# Substitutions in a nanobody against a dinitrogenase iron-molybdenum cofactor biosynthesis domain

The nanobody covered a surface formed by a strand, part of a helix and neighboring loops on a dinitrogenase iron-molybdenum cofactor biosynthesis domain-containing protein from Campylobacterota. All structures and effects on binding described here were computed, and none was measured.

Target sequence: MKIIITSDGEWMNSKFCPHFEECKYIILYDTKTKEYSSMKSPAYQTKDKNKLISFLKAIFMKNIITGKDIDDKYFKIYIPQKKEATIEEVLIEFLESLNI

Starting nanobody: EVQLQESGGGLVQAGGSLRLSCAASGRTSSSSALGWFRQAPGKEREFVAEIQLRLGATYYADSVKGRFTISRDNAKNTVYLQMNSLKPEDTAVYYCAARGSGSDEPDYWGQGTQVTVSS

Computed backbone of the complex, before any changes:
């Protein structure tokens, strides 16, 4: 499973950004390989969520961890209980919710 | 206070392999990640690889992806960098680094170990 997380920074220990169109980075995590990568968010400069939505659809990313629903049926949104957290912490919370 | 000790550097021919080790000691529980950076003569220090201590998630610089593998031994507080298919461009001082939760920069650095790849 591939998961996108909205982030203030490019590392797993960076702060989770709950604001979809305001995040500076997006982090991609692959549960099969346990590898991650990061890139600057396409929405960051303009704060245009449609740029990020279009990009994520173009790369077939459906599972998103962010702070609120983005009202698009293509995506499966997970909203962390603890928003004052690192990328690793919100990711662990999500993964645990699937195994319970 | 995390203390990091690198070992395993040396001289190797192009196409060869080397394994670096980093032993971590002190208050290692405050660190969220261990990783490797390198600095070639006259260049800026650059990221190589990182592993998360809880999740085990790994991240690699594009220049080393597919050739280098980061791993850890939980019992020994030790992180390894397996370097395969080495190139002269990999010649650098390799630094182990520890990153705390919420930090964009490493908090602790090792002394460095020299890796030299001859053509």
């Amino acid at each position: 499973m591939k998961i996108i997380i909205t982030s203030d920074g490019e590392w797993m220990n960076s702060k989770f950004c709950p604001h979809f169109e305001e995040c500076k980075y997006i982090i991609l995590y692959d549960t099969k390989t346990k590898e991650y990568s990061s890139m600057k968010s396409p929405a960051y400069q303009t704060k245009d969520k449609n740029k990020l939505i279009s990009f994520l659809k173009a790369i077939f990313m459906k599972n998103i961890i962010t702070g609120k629903d983005i009202d698009d049926k293509y995506f499966k949104i997970y909203i962390p209980q603890k928003k004052e957290a690192t990328i690793e912490e919100v990711l662990i919370e999500f993964l645990e919710s699937l195994n319970i | 206070e995390v203390q990091l000790q690198e070992s395993g550097g040396g001289l190797v021919q192009a196409g060869g392999s080397l394994r670096l080790s980093c032993a971590a000691s002190g208050r290692t529980s405050s660190s969220s990640a261990l990783g490797w950076f390198r600095q070639a003569p006259g260049k800026e220090r650059e990221f190589v690889a990182e592993i998360q201590l809880r999740l085990g998630a790994t991240y690699y610089a594009d220049s080393v992806k597919g050739r280098f593998t980061i791993s850890r031994d939980n019992a020994k507080n030790t992180v390894y960098l397996q370097m395969n298919s080495l190139k002269p461009e990999d010649t650098a001082v390799y630094y182990c680094a520890a990153r705390g939760s919420g930090s964009d920069e490493p908090d602790y650095w090792g002394q460095g170990t020299q890796v030299t790849v001859s053509s």

Residues are numbered sequentially along each chain, without an antibody numbering scheme. Initially, the binder's CDR2 lay against target Met12, Tyr29, the Lys34–Ser37 strand and the helix bearing Glu88. CDR3 met the target's Trp11–Ser14 loop, and framework residues touched target Trp11 and Glu35. Each mutant was made from, and compared with, the best design so far, termed the reference.

## Tyrosine 59 to phenylalanine and serine 101 to valine

Predicted binding was essentially unchanged. In CDR2, Phe59 packed against target Trp11, Tyr36 and Ser37 as tyrosine had, suggesting that the hydroxyl was dispensable. CDR3 residue 101 only grazed the target in either form. The starting design remained the reference.

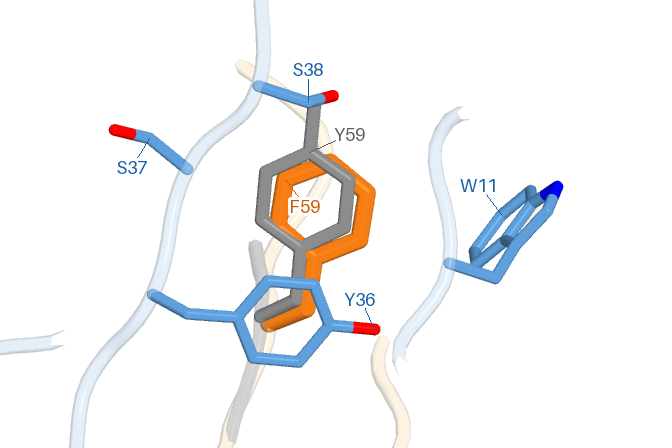
Tyrosine 59 to phenylalanine, with the old side chain in gray, the new one in orange and target Trp11, Tyr36 and Ser37 in blue. Only one of the repeated predictions is pictured each time, with dashes for its possible hydrogen bonds; the text goes by what most predictions agree on, which may be fewer bonds.

## Tyrosine 59 to glutamate and aspartate 104 to serine

The calculation strongly disfavored this mutant and could not place it reliably on the target. Tyr59 had packed on target Trp11 and Tyr36, and Asp104 in CDR3 had hydrogen-bonded to target Ser14. A carboxylate plausibly suited that aromatic patch poorly, but the two effects were not separated. Neither substitution was kept.

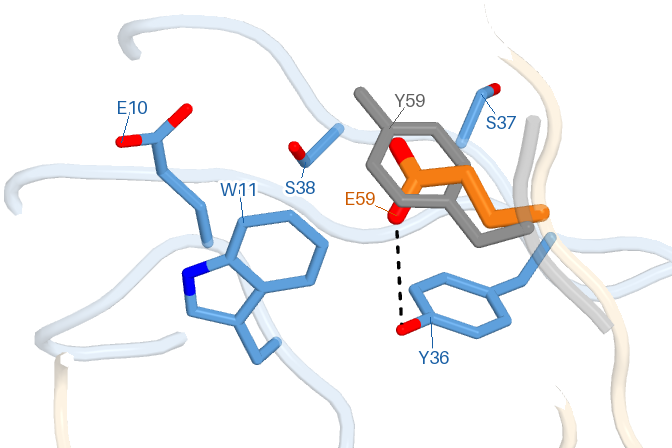
Tyrosine 59 to glutamate, near target Trp11, Tyr36 and Ser37.

## Alanine 57 to leucine and serine 101 to aspartate

This pair was predicted to bind far more weakly and was discarded. No dependable bound structure emerged. Ala57 in CDR2 had fitted against target Met12, Tyr29 and Tyr36, where leucine may have been too large. Asp101 could also have been repelled by nearby target Glu89.

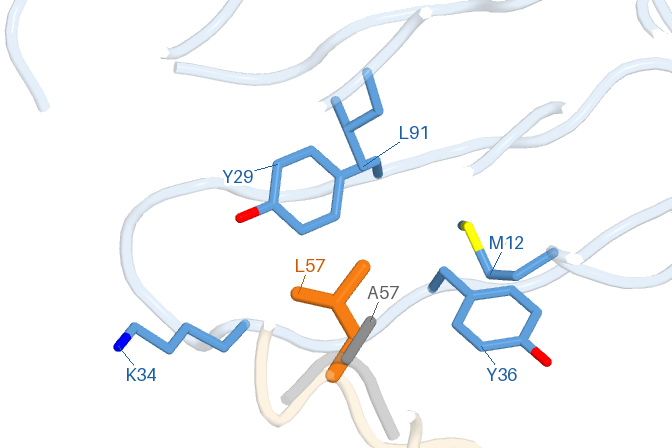
Alanine 57 to leucine, among target Met12, Tyr29 and Tyr36.

## Serine 101 to threonine

The calculation showed no clear preference, and the reference stood. Ser101 had brushed target Asn13 and Thr86, while threonine brushed target Glu89, consistent with a peripheral position.

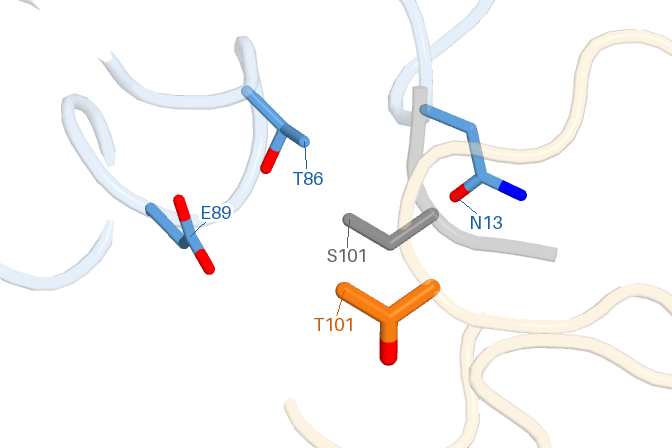
Serine 101 to threonine, beside target Asn13, Thr86 and Glu89.

## Glutamine 52 to tyrosine

This mutant was predicted to bind more tightly and became the reference. Gln52 in CDR2 had packed only on target Met12. Tyrosine also reached target Asn13, Tyr36 and Glu88 and hydrogen-bonded to Asn13, while binder Arg54 gained a backbone hydrogen bond to target Glu88. The ring apparently filled the space between loop, strand and helix well enough to outweigh losing the hydrogen bond from binder Glu50 to target Tyr36 and some packing by binder Leu55 and Ala57.

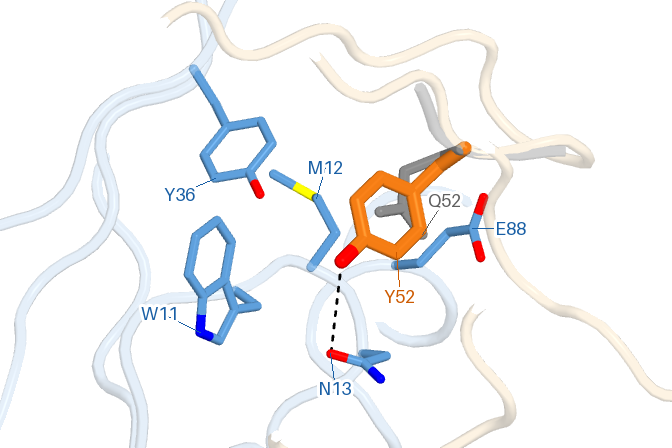
Glutamine 52 to tyrosine, among target Met12, Asn13, Tyr36 and Glu88.

## Serine 32 to tyrosine and threonine 58 to glutamine

The pair was computed to be neutral and was not retained. Ser32 in CDR1 had scarcely reached the target, and tyrosine made no persistent contact. In CDR2, Gln58 lost threonine's side-chain hydrogen bond to the backbone of target Lys34 but preserved the main-chain pairing with target Lys34 and Tyr36.

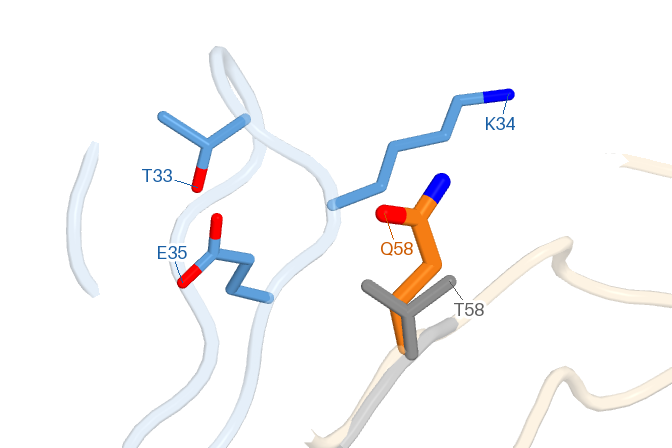
Threonine 58 to glutamine, alongside target Thr33, Lys34 and Glu35.

## Glycine 102 to valine

Predicted binding stayed about level, leaving the reference in place. Gly102 in CDR3 had formed a main-chain hydrogen bond with target Asn13, whereas valine only skimmed target Asn13 and Thr86. The contacts did not reveal why losing the bond cost so little.

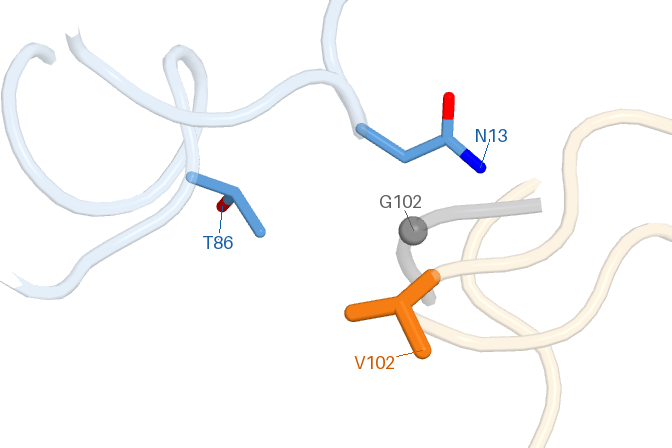
Glycine 102 to valine, near target Asn13 and Thr86.

## Arginine 54 to histidine

This CDR2 substitution was computed to be unfavorable and was dropped. Histidine kept the backbone hydrogen bond to target Glu88 and packed against it, but lost arginine's salt bridge with target Glu89 and packing on Ile92. Binder Leu55 also left target Tyr29. A long, cationic side chain probably suited this acidic helix better.

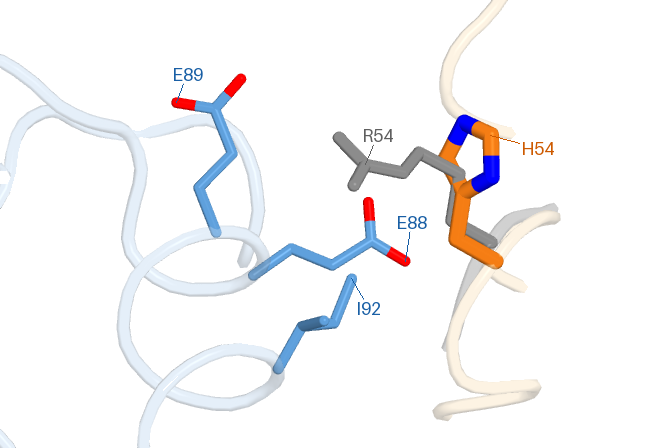
Arginine 54 to histidine, facing target Glu88, Glu89 and Ile92.

## Leucine 55 to glutamate

The mutant was predicted to bind much more weakly and was rejected. Leu55 in CDR2 had packed on target Tyr29, Glu88 and Leu91, with a backbone hydrogen bond to Glu88. Glutamate packed on target Glu88 and Ile92 but lost the other contacts, and the backbone bond of binder Arg54 also disappeared. Placing a negative charge beside Glu88, in a largely hydrophobic site, was the likely cause.

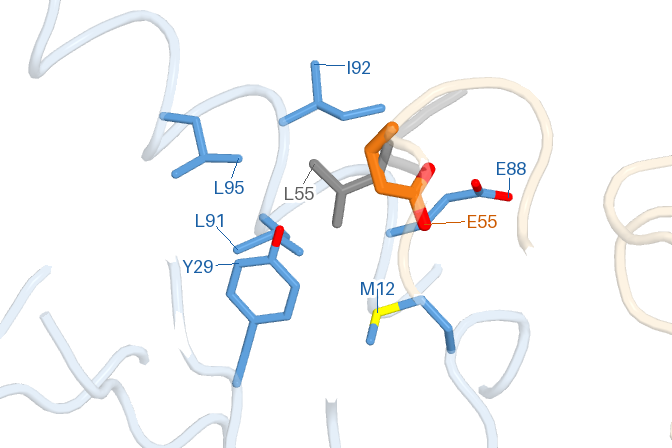
Leucine 55 to glutamate, among target Tyr29, Glu88, Leu91 and Ile92.

## Tyrosine 52 to isoleucine and glycine 56 to serine

The calculation disfavored this pair, which was not kept. Ile52 still packed on target Met12, Tyr36 and Glu88 but lost both packing and hydrogen bonding with Asn13. Ser56 in CDR2, like glycine, hardly met target Lys34. Binder residues 54 and 55 lost their backbone bonds to target Glu88, suggesting a loop shift that either substitution could have caused.

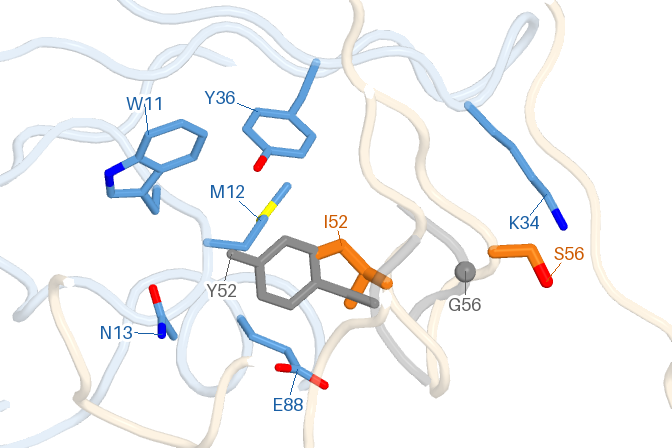
Tyrosine 52 to isoleucine and glycine 56 to serine, with target Met12, Asn13, Lys34, Tyr36 and Glu88.

## Glycine 56 to valine

Weaker binding was predicted, so glycine was retained. Unlike glycine, Val56 packed on target Lys34 and made a backbone hydrogen bond to target Tyr29, and binder Tyr52 gained a bond to the backbone of target Met12. These gains did not explain the result. The loop may have needed a conformation that glycine adopts most easily.

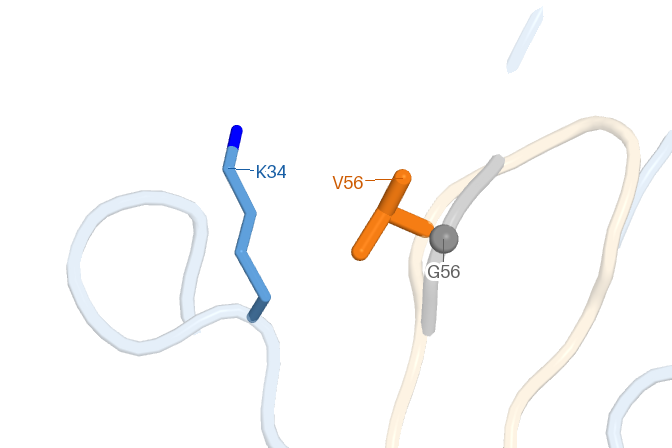
Glycine 56 to valine, next to target Lys34.

## Leucine 34 to valine and aspartate 104 to serine

This mutant was favored by the calculation and became the reference. Binder residue 34 in CDR1 made no lasting target contact in either form. Asp104 by now only grazed target Trp11, and serine had no stable contact. The one new interaction, binder Arg72 approaching the like-charged target Lys34, could not account for the gain, which may have been indirect. Ser104 was thus tolerated here, pointing to Glu59 as the likelier liability in their earlier pairing.

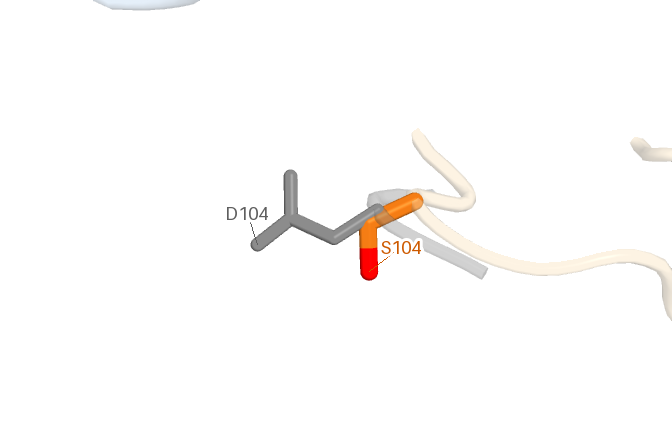
Aspartate 104 to serine, with no target residue close enough to be drawn.

## Threonine 58 to tyrosine

The substitution was computed to be unfavorable and was set aside. Tyr58 preserved the main-chain pairing, packed along target Thr33, Lys34 and Glu35, and hydrogen-bonded to the backbone of Thr33 in place of Lys34. Target Glu35 gained a salt bridge with binder Lys65 but lost its packing with binder Tyr60. The bulky ring may have disturbed that framework contact.

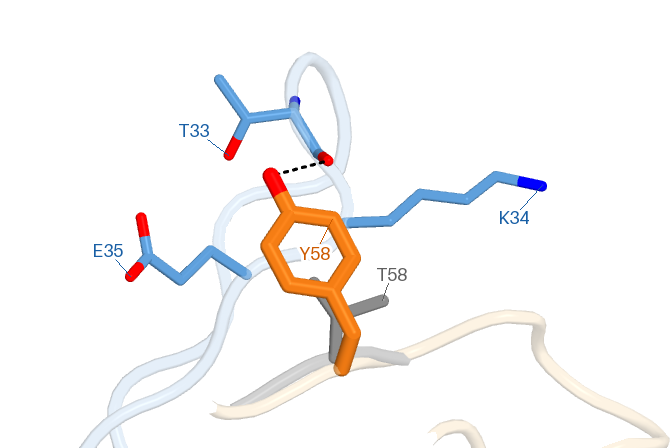
Threonine 58 to tyrosine, along target Thr33, Lys34 and Glu35.

## Glycine 56 to aspartate and threonine 58 to glycine

Far weaker binding was predicted, and both substitutions were discarded. Asp56 formed a salt bridge with target Lys34, and Gly58 kept the main-chain pairing without threonine's side-chain bond. However, binder Leu55 lost its packing on target Tyr29 and its backbone bond to Glu88. Removing one glycine and introducing another may have unsettled CDR2.

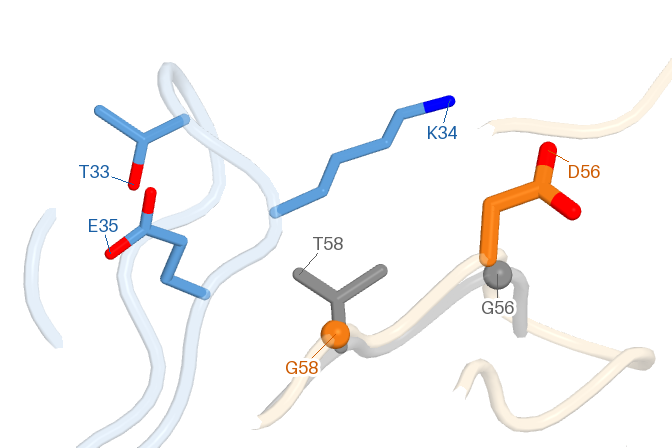
Glycine 56 to aspartate and threonine 58 to glycine, beside target Thr33, Lys34 and Glu35.

## Arginine 54 to valine and alanine 57 to isoleucine

The calculation heavily disfavored this pair, and the reference was unchanged. Val54 still touched target Ile92 but lost the backbone bond to Glu88. Ile57 added target Tyr36 to alanine's contacts, while binder Leu55 moved from target Tyr29 and Glu88 toward Leu95. Crowding at position 57 would fit the earlier leucine mutant too, although neither enlargement was tested alone.

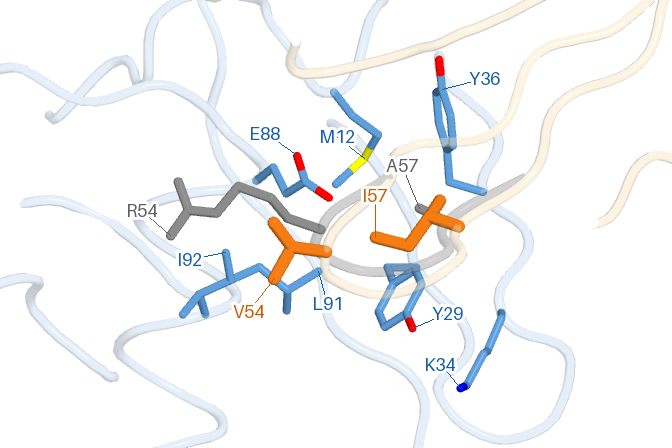
Arginine 54 to valine and alanine 57 to isoleucine, with target Met12, Tyr29, Tyr36, Glu88 and Ile92.

## Tyrosine 52 to tryptophan and arginine 54 to tyrosine

This mutant was predicted to bind more weakly and was not retained. Trp52 gained packing on target Trp11 and a hydrogen bond to Tyr36 but left Glu88. Tyr54 packed on target Glu88, without arginine's backbone bond or its contact with Ile92. A looser hold on the helix, from either substitution, was a plausible explanation.

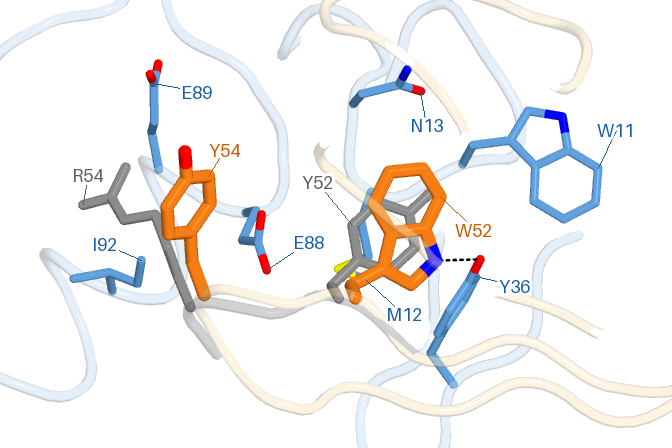
Tyrosine 52 to tryptophan and arginine 54 to tyrosine, with target Trp11, Tyr36, Glu88 and Ile92.

## Threonine 58 to leucine and glycine 102 to tyrosine

The pair was computed to be favorable and became the reference. Leu58 kept the main-chain pairing and traded threonine's side-chain bond for packing on target Lys34 and Glu35. Gly102 had only brushed target Asn13 in the preceding reference, whereas tyrosine made a main-chain bond with it and lay across target Ser14, Lys15, Ala85 and Thr86. Binder Phe47, Tyr52 and Arg99 gained contacts with the target's Trp11–Asn13 segment, and binder Arg72 no longer approached target Lys34. Broader packing probably helped, but neither substitution could be credited alone.

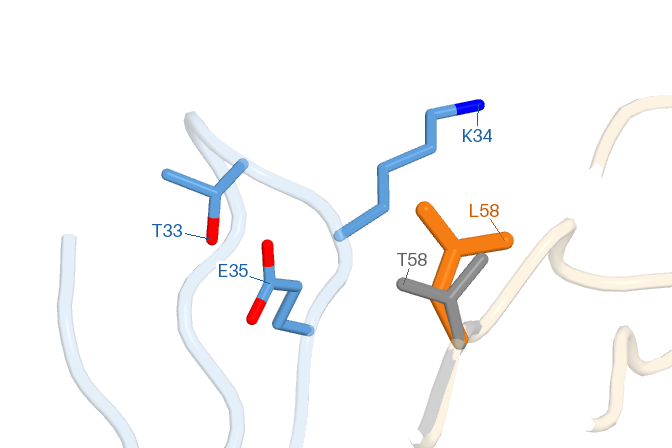
Threonine 58 to leucine, against target Thr33, Lys34 and Glu35.

## Glycine 100 to lysine and serine 101 to lysine

These CDR3 substitutions made little predicted difference and were not adopted. Lys100 kept glycine's backbone bond to target Asn13. Unlike serine, Lys101 packed on target Thr86 and formed a salt bridge with Glu89, perhaps too exposed to solvent to add much.

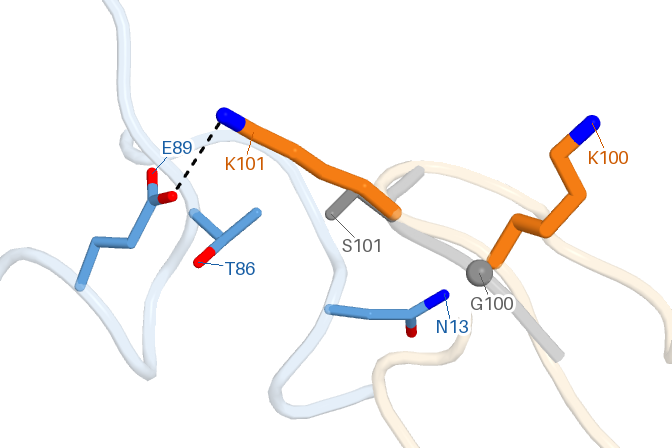
Glycine 100 to lysine and serine 101 to lysine, near target Asn13, Thr86 and Glu89.

## The resulting design and the target's preferences

The best design carried five substitutions: leucine 34 to valine, glutamine 52 to tyrosine, threonine 58 to leucine, glycine 102 to tyrosine and aspartate 104 to serine. It was predicted to bind far more tightly than the starting nanobody, with a confidently modelled interface.

Final sequence: EVQLQESGGGLVQAGGSLRLSCAASGRTSSSSAVGWFRQAPGKEREFVAEIYLRLGALYYADSVKGRFTISRDNAKNTVYLQMNSLKPEDTAVYYCAARGSYSSEPDYWGQGTQVTVSS

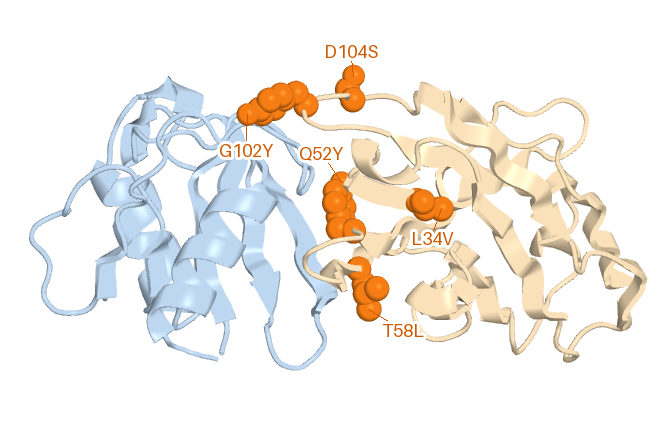
The final complex, with the target in pale blue, the binder in pale orange and side chains differing from the start as orange spheres.

The predictions favored an interface carried mainly by CDR2. They preferred tyrosine at binder position 52, spanning target Met12, Asn13, Tyr36 and Glu88, with long, basic Arg54 and hydrophobic Leu55 against the helix. Gly56 and Ala57 were best left small, and an aromatic residue at 59 suited target Trp11 and Tyr36. Position 58 paired with the target strand through its backbone. Leucine there was favored together with Tyr102, which covered the neighboring loops while the CDR3 backbone held target Asn13. Val34 and Ser104 were jointly favored without steady target contacts.

The calculations argued against acidic residues at binder position 55 and probably 59, tyrosine at 58, replacing Arg54 or Gly56, and probably enlarging Ala57. Added contacts and peripheral salt bridges did not reliably improve predicted binding, particularly when CDR2 lost its fit against target Tyr29 and Glu88.